The target is the heat-responsive suppressor HrsA from Spirochaetota, possibly just one domain of it.

Target sequence: MPVLCDFIGQDGFLLHPGFGDARSLFASMLPALGSKCRTEDHEKLLDGLLSREELSSTAIGHECAVPHIHSDLVSETGIVIAVLDRSLDFGEELPVRIVCLLAGPVGETNQHLQLLSRVCQFLYDDEFRARMIACTTVDELRDLVQKRDAR

Starting minibinder sequence: RERFEDFEEFKAFVKKVFDMIIDYAIEVLEEEGFGSSEDLKEKAEEYKDGLKDMFKEMAEDFDDEDNEEVKEFLKEMLAAIDKRFEKFMQ

Predicted complex (target, then binder):
């Protein structure tokens, strides 16, 4: 079973990022992929994420969404986690406070499936979600997720 | 986390999550081409088996050996996964 935190870079935890809509939120998250996705490719990757979201929403309930995409623009699998300071309207009254974004190449698809399953297991836990939302620093958020992932 | 009034909510969440993950696996199979139809079937079996293993592991935290309702849900979900991939491969 892959360890979730192995796929989250040093800057991959965002606390209270600014956003206006899903597009702007995802755009603020993509830089945390670092060298896994070149900056000049961010707009194409963003378009892909939004197009996929329109086909099938990744809102899973409990104010969580797990946007994900396979793309040749991403050299290895990366995860970015954002905790919002207010609800994002994910369309059709689907409020979201926690977003876990996954992007990676096709050759790592089995790994993507495992990581998505693991993230959703963490997010089902009411106490874990409440602790994530209560975090006041990025270090606190990182430590919380790392401890859960180590269990 | 275990609450009786939440079991229907638990089932709905697991169904939503696995439908999403299965849709993603099938999307990859459809878009990325795998040479021959035998290669495609082999990859589809690999994803299917991996998803079934992941579901079993996810459910272990909720599996009560005396709880028939949880056991029946586990069997239902494993069968649903098989059905989704059988339909795709037809």
């Amino acid at each position: 079973m892959p360890v979730l935190c192995d796929f989250i870079g040093q800057d991959g935890f965002l606390l209270h990022p600014g956003f206006g809509d899903a597009r702007s939120l995802f755009a603020s998250m993509l830089p945390a992929l670092g060298s896994k996705c070149r900056t000049e490719d961010h707009e194409k990757l963003l378009d892909g994420l939004l197009s996929r979201e329109e086909l099938s929403s990744t809102a899973i309930g409990h104010e969580c969404a797990v946007p994900h995409i396979h793309s040749d623009l991403v050299s290895e699998t990366g995860i970015v986690i954002a905790v919002l300071d207010r609800s994002l309207d994910f369309g059709e009254e689907l409020p979201v406070r926690i977003v876990c974004l996954l992007a990676g190449p096709v050759g790592e698809t089995n790994q993507h499936l495992q990581l998505l399953s693991r993230v959703c297991q963490f997010l089902y836990d009411d106490e874990f979600r409440a602790r994530m939302i209560a975090c006041t620093t990025v270090d606190e958020l990182r430590d919380l997720v790392q401890k859960r992932d180590a269990r | 986390r275990e609450r009786f009034e939440d079991f229907e909510e638990f089932k709905a969440f697991v169904k939503k999550v696995f439908d999403m993950i299965i849709d993603y696996a099938i999307e990859v199979l459809e878009e990325e081409g795998f040479g021959s139809s035998e290669d495609l079937k082999e990859k589809a079996e690999e994803y299917k088996d991996g998803l079934k293993d992941m579901f079993k592991e996810m459910a272990e935290d909720f599996d009560d050996e005396d709880n028939e309702e949880v056991k029946e849900f586990l069997k239902e979900m494993l069968a649903a996964i098989d059905k989704r991939f059988e339909k795709f491969m037809q």

All the structures and binding outcomes here came from computation, and none has been measured.

With serine in place of the binder's Glu30 and glutamine in place of its Met54, predicted binding rose. Position 30 made no lasting contact either way. On the binder's second helix, Met54 had rested against the target's Leu113, Gln114 and Ser117, and glutamine kept only the polar pair. An amide may suit those neighbors better, though neither change was tested alone. Both were carried forward.

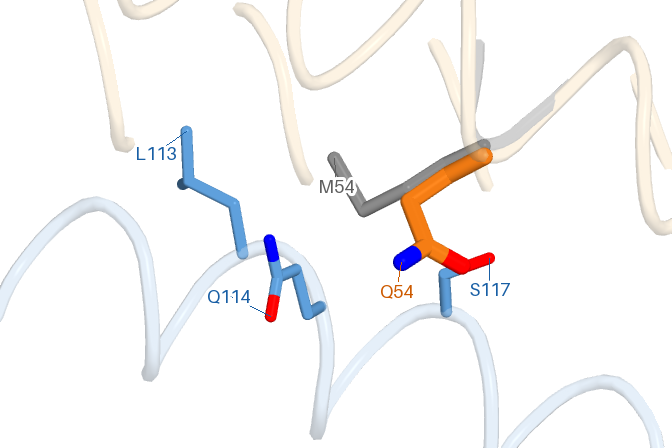
Glutamine in place of Met54 near the target's Leu113, Gln114 and Ser117, with the old side chain gray, the new one orange and target residues blue. The close-ups each come from a single predicted structure, whose polar contacts are dashed; the description keeps to bonds found in a majority of the models.

Consider isoleucine in place of Arg1 and tyrosine in place of Met58, which together left predicted binding about level. Position 1 stayed clear of the target. Met58 had touched the target's Gln121, while tyrosine also reached Ser117 and added hydrogen bonding to the target's backbone. The extra contact brought no evident benefit, and neither change was kept.

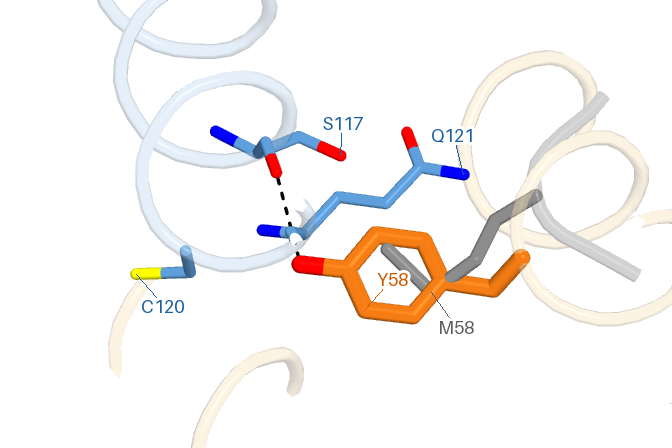
Tyrosine in place of Met58, beside the target's Ser117, Cys120 and Gln121.

The mutant with tyrosine in place of Glu9 and glutamate in place of Gly50, set against the best design so far, was a stronger predicted binder. Glu9 had only grazed the target's Tyr124, and tyrosine found no regular partner. Gly50 had offered no side chain, whereas glutamate hydrogen-bonded to the target's Asn110 and Gln114 and lay against Leu113. That makes Glu50 the likelier contributor, although the changes came as a pair. This became the best design so far.

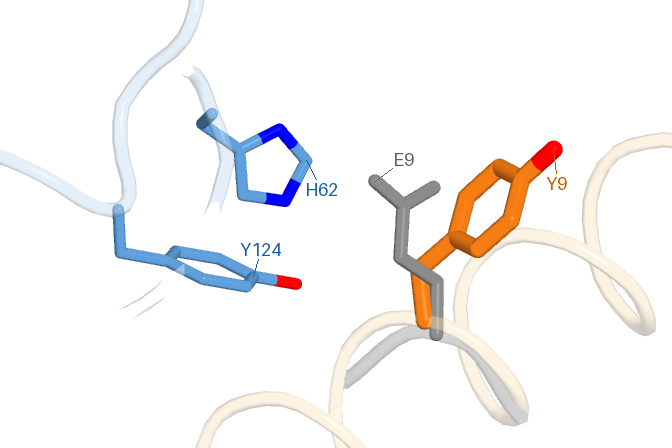
Tyrosine in place of Glu9, with the target's His62 and Tyr124.

With glutamine in place of Phe13 and leucine in place of Lys16, both on the first helix, predicted binding fell. Phe13 had nestled against the target's Ile60, Cys120 and Tyr124. Glutamine hydrogen-bonded to His62 but let go of Ile60 and Cys120, while Leu16 touched Ile60 just as lysine had. Lost hydrophobic contact at position 13 was the more plausible cost, and the mutant was dropped.

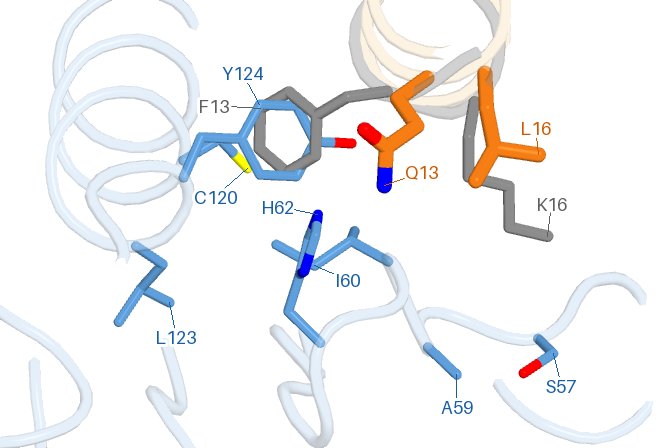
Glutamine in place of Phe13 and leucine in place of Lys16, with target residues including Ile60, His62, Cys120 and Tyr124.

Consider leucine in place of Lys16 and tyrosine in place of Glu27, which sharply worsened predicted binding. Lys16 had leaned on the target's Ile60, and Glu27 had formed a salt bridge with Arg52 while touching His70. The mutant could not be placed reliably on the target, so its contacts were unknown. A bulky ring may fit poorly at position 27, but the leucine could share the blame. Both were discarded.

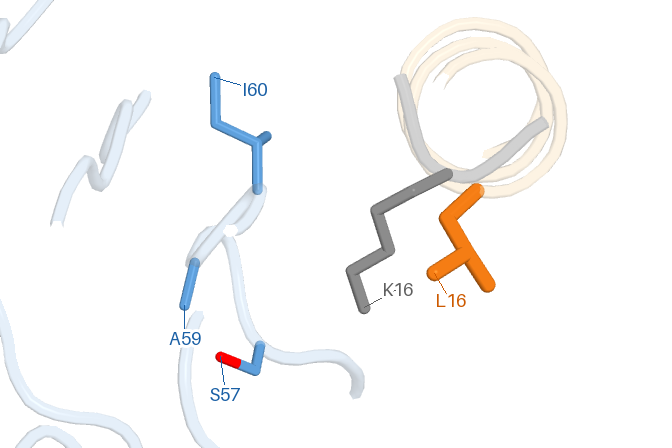
Leucine in place of Lys16, overlaid on the earlier design's pose near the target's Ser57, Ala59 and Ile60.

The mutant with isoleucine in place of Val17 and leucine in place of Ile21 was predicted to bind about as well as the best design so far. Position 17 still met the target's Ile60 and Cys120, and position 21 still met Leu113, Leu116 and Ser117. This largely hydrophobic patch seemed to accept similar aliphatic side chains without rewarding them, so the original residues stayed.

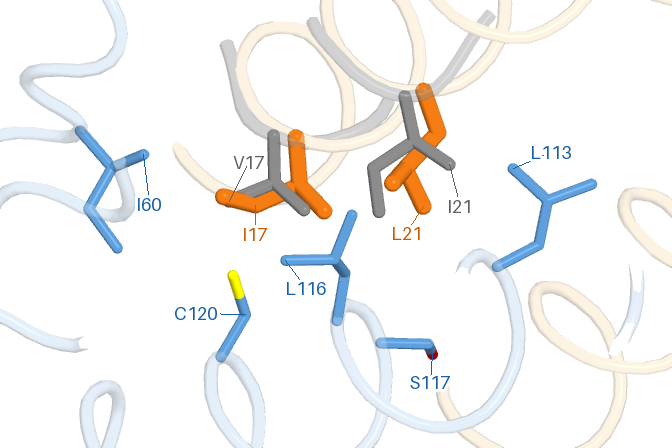
Isoleucine in place of Val17 and leucine in place of Ile21, against the target's Ile60, Leu113, Leu116, Ser117 and Cys120.

With leucine in place of Ile21 and methionine in place of Phe62, predicted binding held roughly steady. Leucine again kept isoleucine's partners on the target's helix. Methionine, like phenylalanine, only brushed the target's Tyr124, so there was probably little to win or lose at position 62. Neither change was adopted.

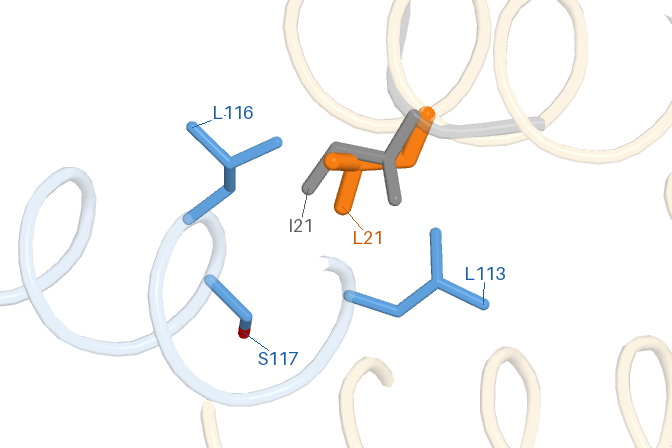
Leucine in place of Ile21, facing the target's Leu113, Leu116 and Ser117.

Consider proline in place of Lys16 and glutamine in place of Glu31, which left predicted binding much as it was. Proline gave up the contact with the target's Ile60 at no apparent cost, even though it usually strains a helix. Glutamine preserved Glu31's hydrogen bond to the target's His70, suggesting that this bond did not need a negative charge. The best design so far was unchanged.

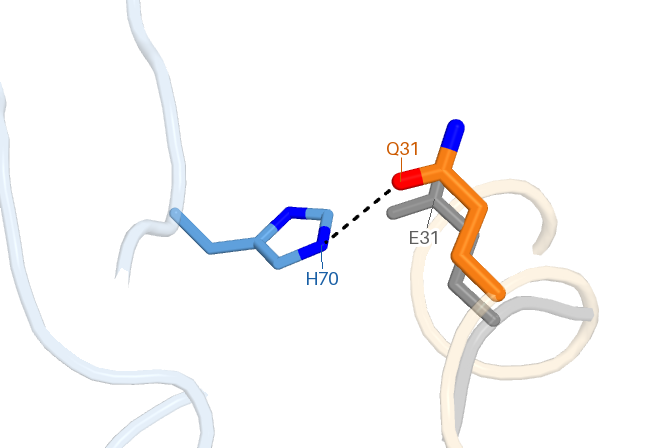
Glutamine in place of Glu31, next to the target's His70.

The mutant with arginine in place of Glu31 and phenylalanine in place of Leu51 was a much weaker predicted binder than the best design so far. Arginine lost the hydrogen bond to the target's His70, and phenylalanine lost leucine's contact with Leu113. The binder's Tyr24 also slipped off the target's Leu113 and Leu116, and the salt bridge to Arg52 disappeared. Either larger side chain might have unsettled the fit, and both were rejected.

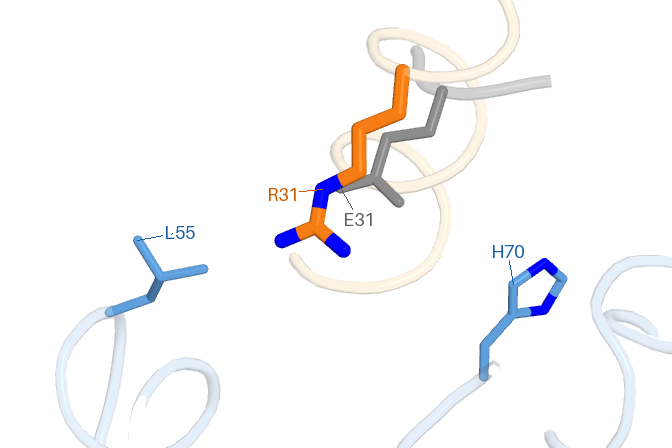
Arginine in place of Glu31, with the target's Leu55 and His70.

With threonine in place of Asp23 and leucine in place of Val28, predicted binding dropped steeply. Asp23 had only skimmed the target's Ser56, and threonine made no consistent contact. Leucine kept valine's partners, the target's His70 and Thr109, but the binder's Glu32 parted from Val106 and its Glu46 from Asn110. The larger residue may have nudged its surroundings apart, though threonine, which favors helices only weakly, could also have mattered. The pair was set aside.

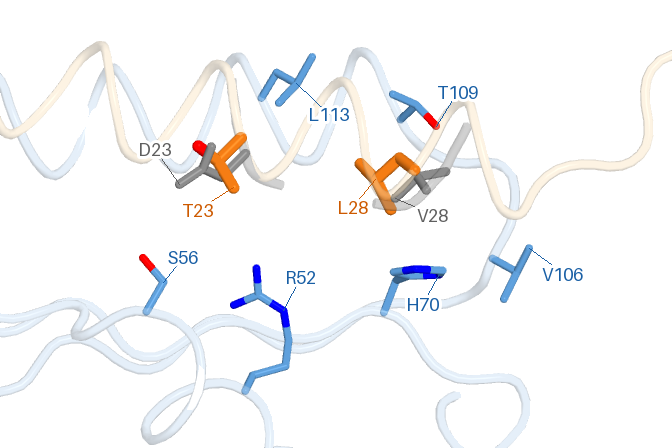
Threonine in place of Asp23 and leucine in place of Val28, with target residues including Ser56, His70, Val106 and Thr109.

Consider isoleucine in place of Val28 and aspartate in place of Glu50, which greatly weakened predicted binding. Isoleucine still touched the target's His70 and Thr109, but as with leucine, the binder's Glu32 lost Val106. Aspartate, one carbon shorter than glutamate, touched only Gln114 and made neither of Glu50's hydrogen bonds. Too much bulk at 28 and too little reach at 50 were both plausible causes, and neither change was retained.

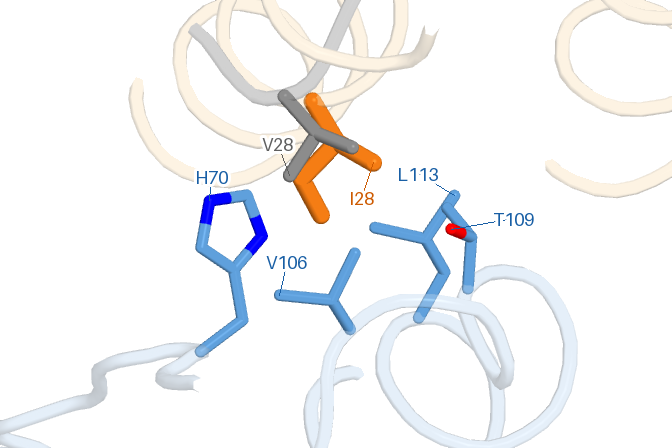
Isoleucine in place of Val28, among the target's His70, Val106, Thr109 and Leu113.

The mutant with aspartate in place of Glu32 and serine in place of Glu57 roughly matched the best design so far in predicted binding. Shortening the loop residue at 32 loosened its contact with the target's Val106. Glu57 had been only in faint contact with the target's Met1 and Gln121, and serine just grazed the latter. Both positions looked peripheral, and the glutamates stayed.

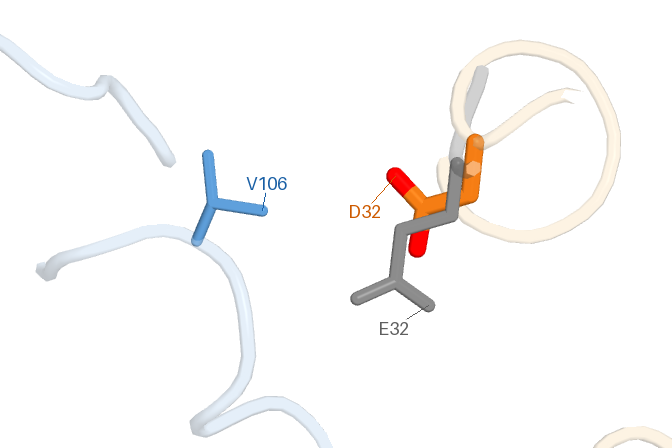
Aspartate in place of Glu32, near the target's Val106.

With methionine in place of Asp6 and glutamate in place of Phe13, predicted binding declined. Position 6 lost only a glancing contact with the target's Tyr124. Glutamate behaved as glutamine had, hydrogen-bonding to the target's His62 while abandoning Ile60 and Cys120, and in both mutants the binder's Phe10 came away from Tyr124. The repeat strengthened the inference that this spot prefers a hydrophobic ring. The mutant was not kept.

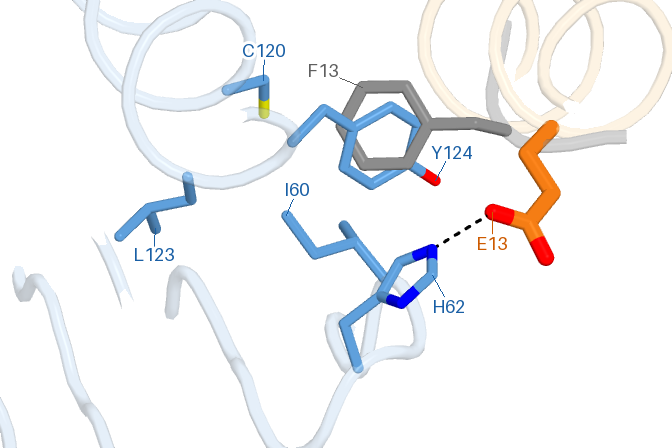
Glutamate in place of Phe13, with the target's Ile60, His62, Cys120, Leu123 and Tyr124.

Consider alanine in place of Lys16 and lysine in place of Tyr47, which made predicted binding far worse. No dependable arrangement of the complex emerged. Lys16's contact with the target's Ile60 had seemed dispensable in the proline mutant, so suspicion fell mainly on Tyr47. Its ring had covered the target's Thr109 and Leu113, a job poorly suited to a flexible, charged side chain. Both changes were dropped.

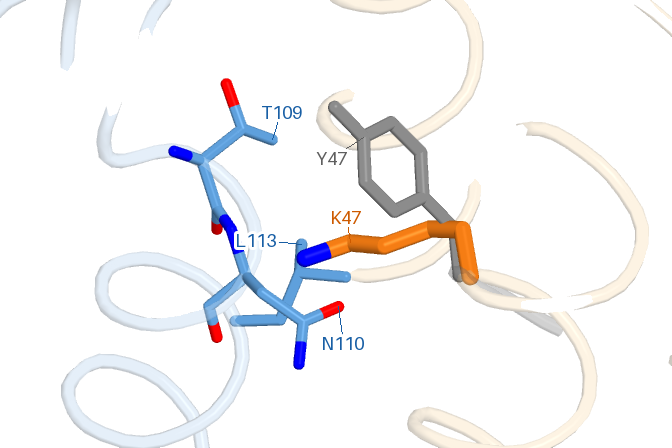
Lysine in place of Tyr47, overlaid on the earlier design's pose beside the target's Thr109, Asn110 and Leu113.

The mutant with aspartate in place of Glu27 and tyrosine in place of Phe62 was about equal to the best design so far in predicted binding. Aspartate lost both the salt bridge to the target's Arg52 and the contact with His70, and tyrosine lost a marginal touch on Tyr124. The salt bridge therefore appeared expendable, and its loss alone was unlikely to explain the earlier Tyr27 mutant. Neither change went forward.

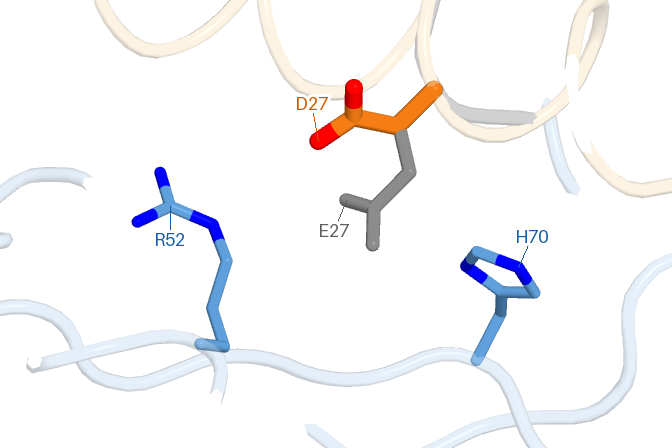
Aspartate in place of Glu27, with the target's Arg52 and His70.

With asparagine in place of Tyr24 and methionine in place of Phe62, predicted binding plunged, and the binder's position on the target became uncertain. Tyr24 had sat among the target's His68, His70, His112, Leu113 and Leu116, hydrogen-bonding to His112. A small amide could hardly fill that space. Since Met62 had been tolerated earlier, losing the tyrosine was the probable cause. The mutant was discarded.

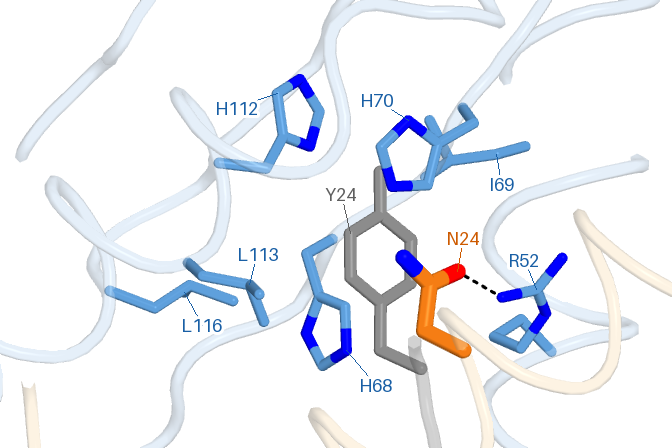
Asparagine in place of Tyr24, with target residues including His68, His70, His112, Leu113 and Leu116.

Consider phenylalanine in place of Tyr47 and glutamate in place of Gln54, which lowered predicted binding. Phenylalanine kept the target's Thr109 and Leu113 and added Asn110, against which the binder's Glu50 no longer rested. Glutamate kept Gln114 and Ser117 and gained a hydrogen bond to the serine. These contacts did not readily explain the decline, though a new negative charge one helical turn from Glu50 might have been unfavorable. Neither change was kept.

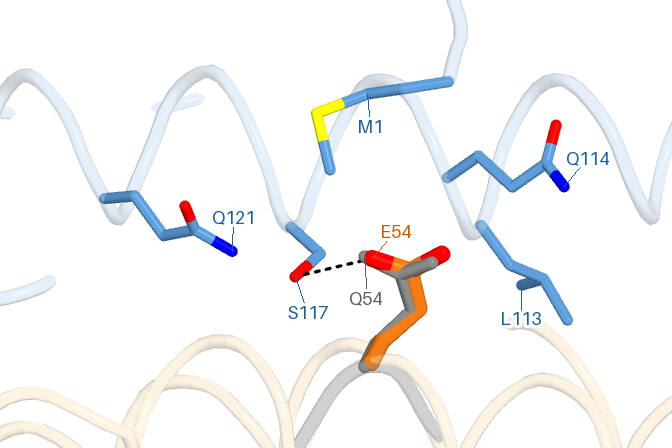
Glutamate in place of Gln54, with target residues including Leu113, Gln114, Ser117 and Gln121.

The mutant with glutamine in place of Tyr24 and histidine in place of Glu57 was predicted to bind far more weakly than the best design so far. Position 57 remained at the fringe, near the target's Gln121. Glutamine hydrogen-bonded to the target's Arg52, His68 and His70 but no longer reached His112, Leu113 or Leu116. New polar bonds apparently could not make up for the missing ring, and this mutant was also rejected.

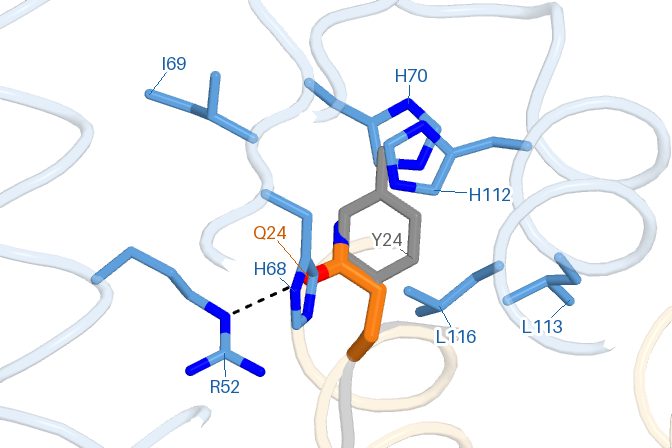
Glutamine in place of Tyr24, with target residues including Arg52, His68, His70, His112, Leu113 and Leu116.

The best design overall carried Tyr9, Ser30, Glu50 and Gln54. It was predicted to bind far better than the starting design, with a confidently modelled interface.

Final sequence: RERFEDFEYFKAFVKKVFDMIIDYAIEVLSEEGFGSSEDLKEKAEEYKDELKDQFKEMAEDFDDEDNEEVKEFLKEMLAAIDKRFEKFMQ

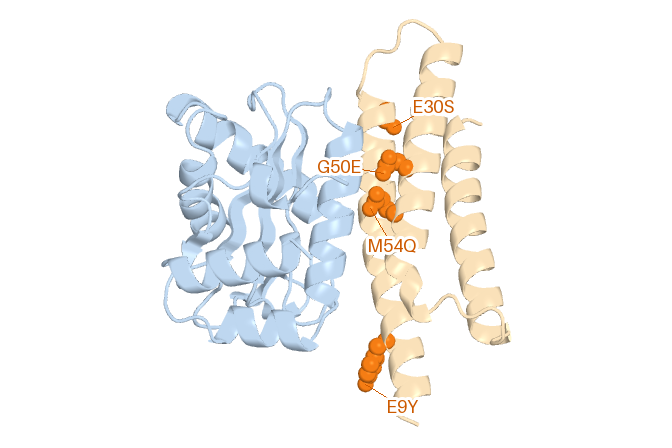
The final complex, with the target pale blue, the binder pale orange and side chains that differ from the start as orange spheres.

The predictions favored a binder whose first helix laid hydrophobic side chains along HrsA: phenylalanine at 13 against the target's Ile60, Cys120 and Tyr124, aliphatic residues at 17 and 21, and above all tyrosine at 24 among the target's histidines and leucines. On the second helix they favored Tyr47 and Leu51 over the target's Leu113, a glutamate at 50 long enough to reach Asn110 and Gln114, and a neutral glutamine at 54. Glutamate or glutamine served at 31 opposite the target's His70, while binder positions 32, 57 and 62 tolerated the substitutions tried.

Because changes came in pairs, each warning is an inference. Still, the predictions argued against trading the rings at 13, 24 or 47 for polar side chains, enlarging Val28 or shortening Glu50, and less clearly against bulky residues at 27, 31 and 51. Extra hydrogen bonds did not compensate in the models when hydrophobic contact was lost.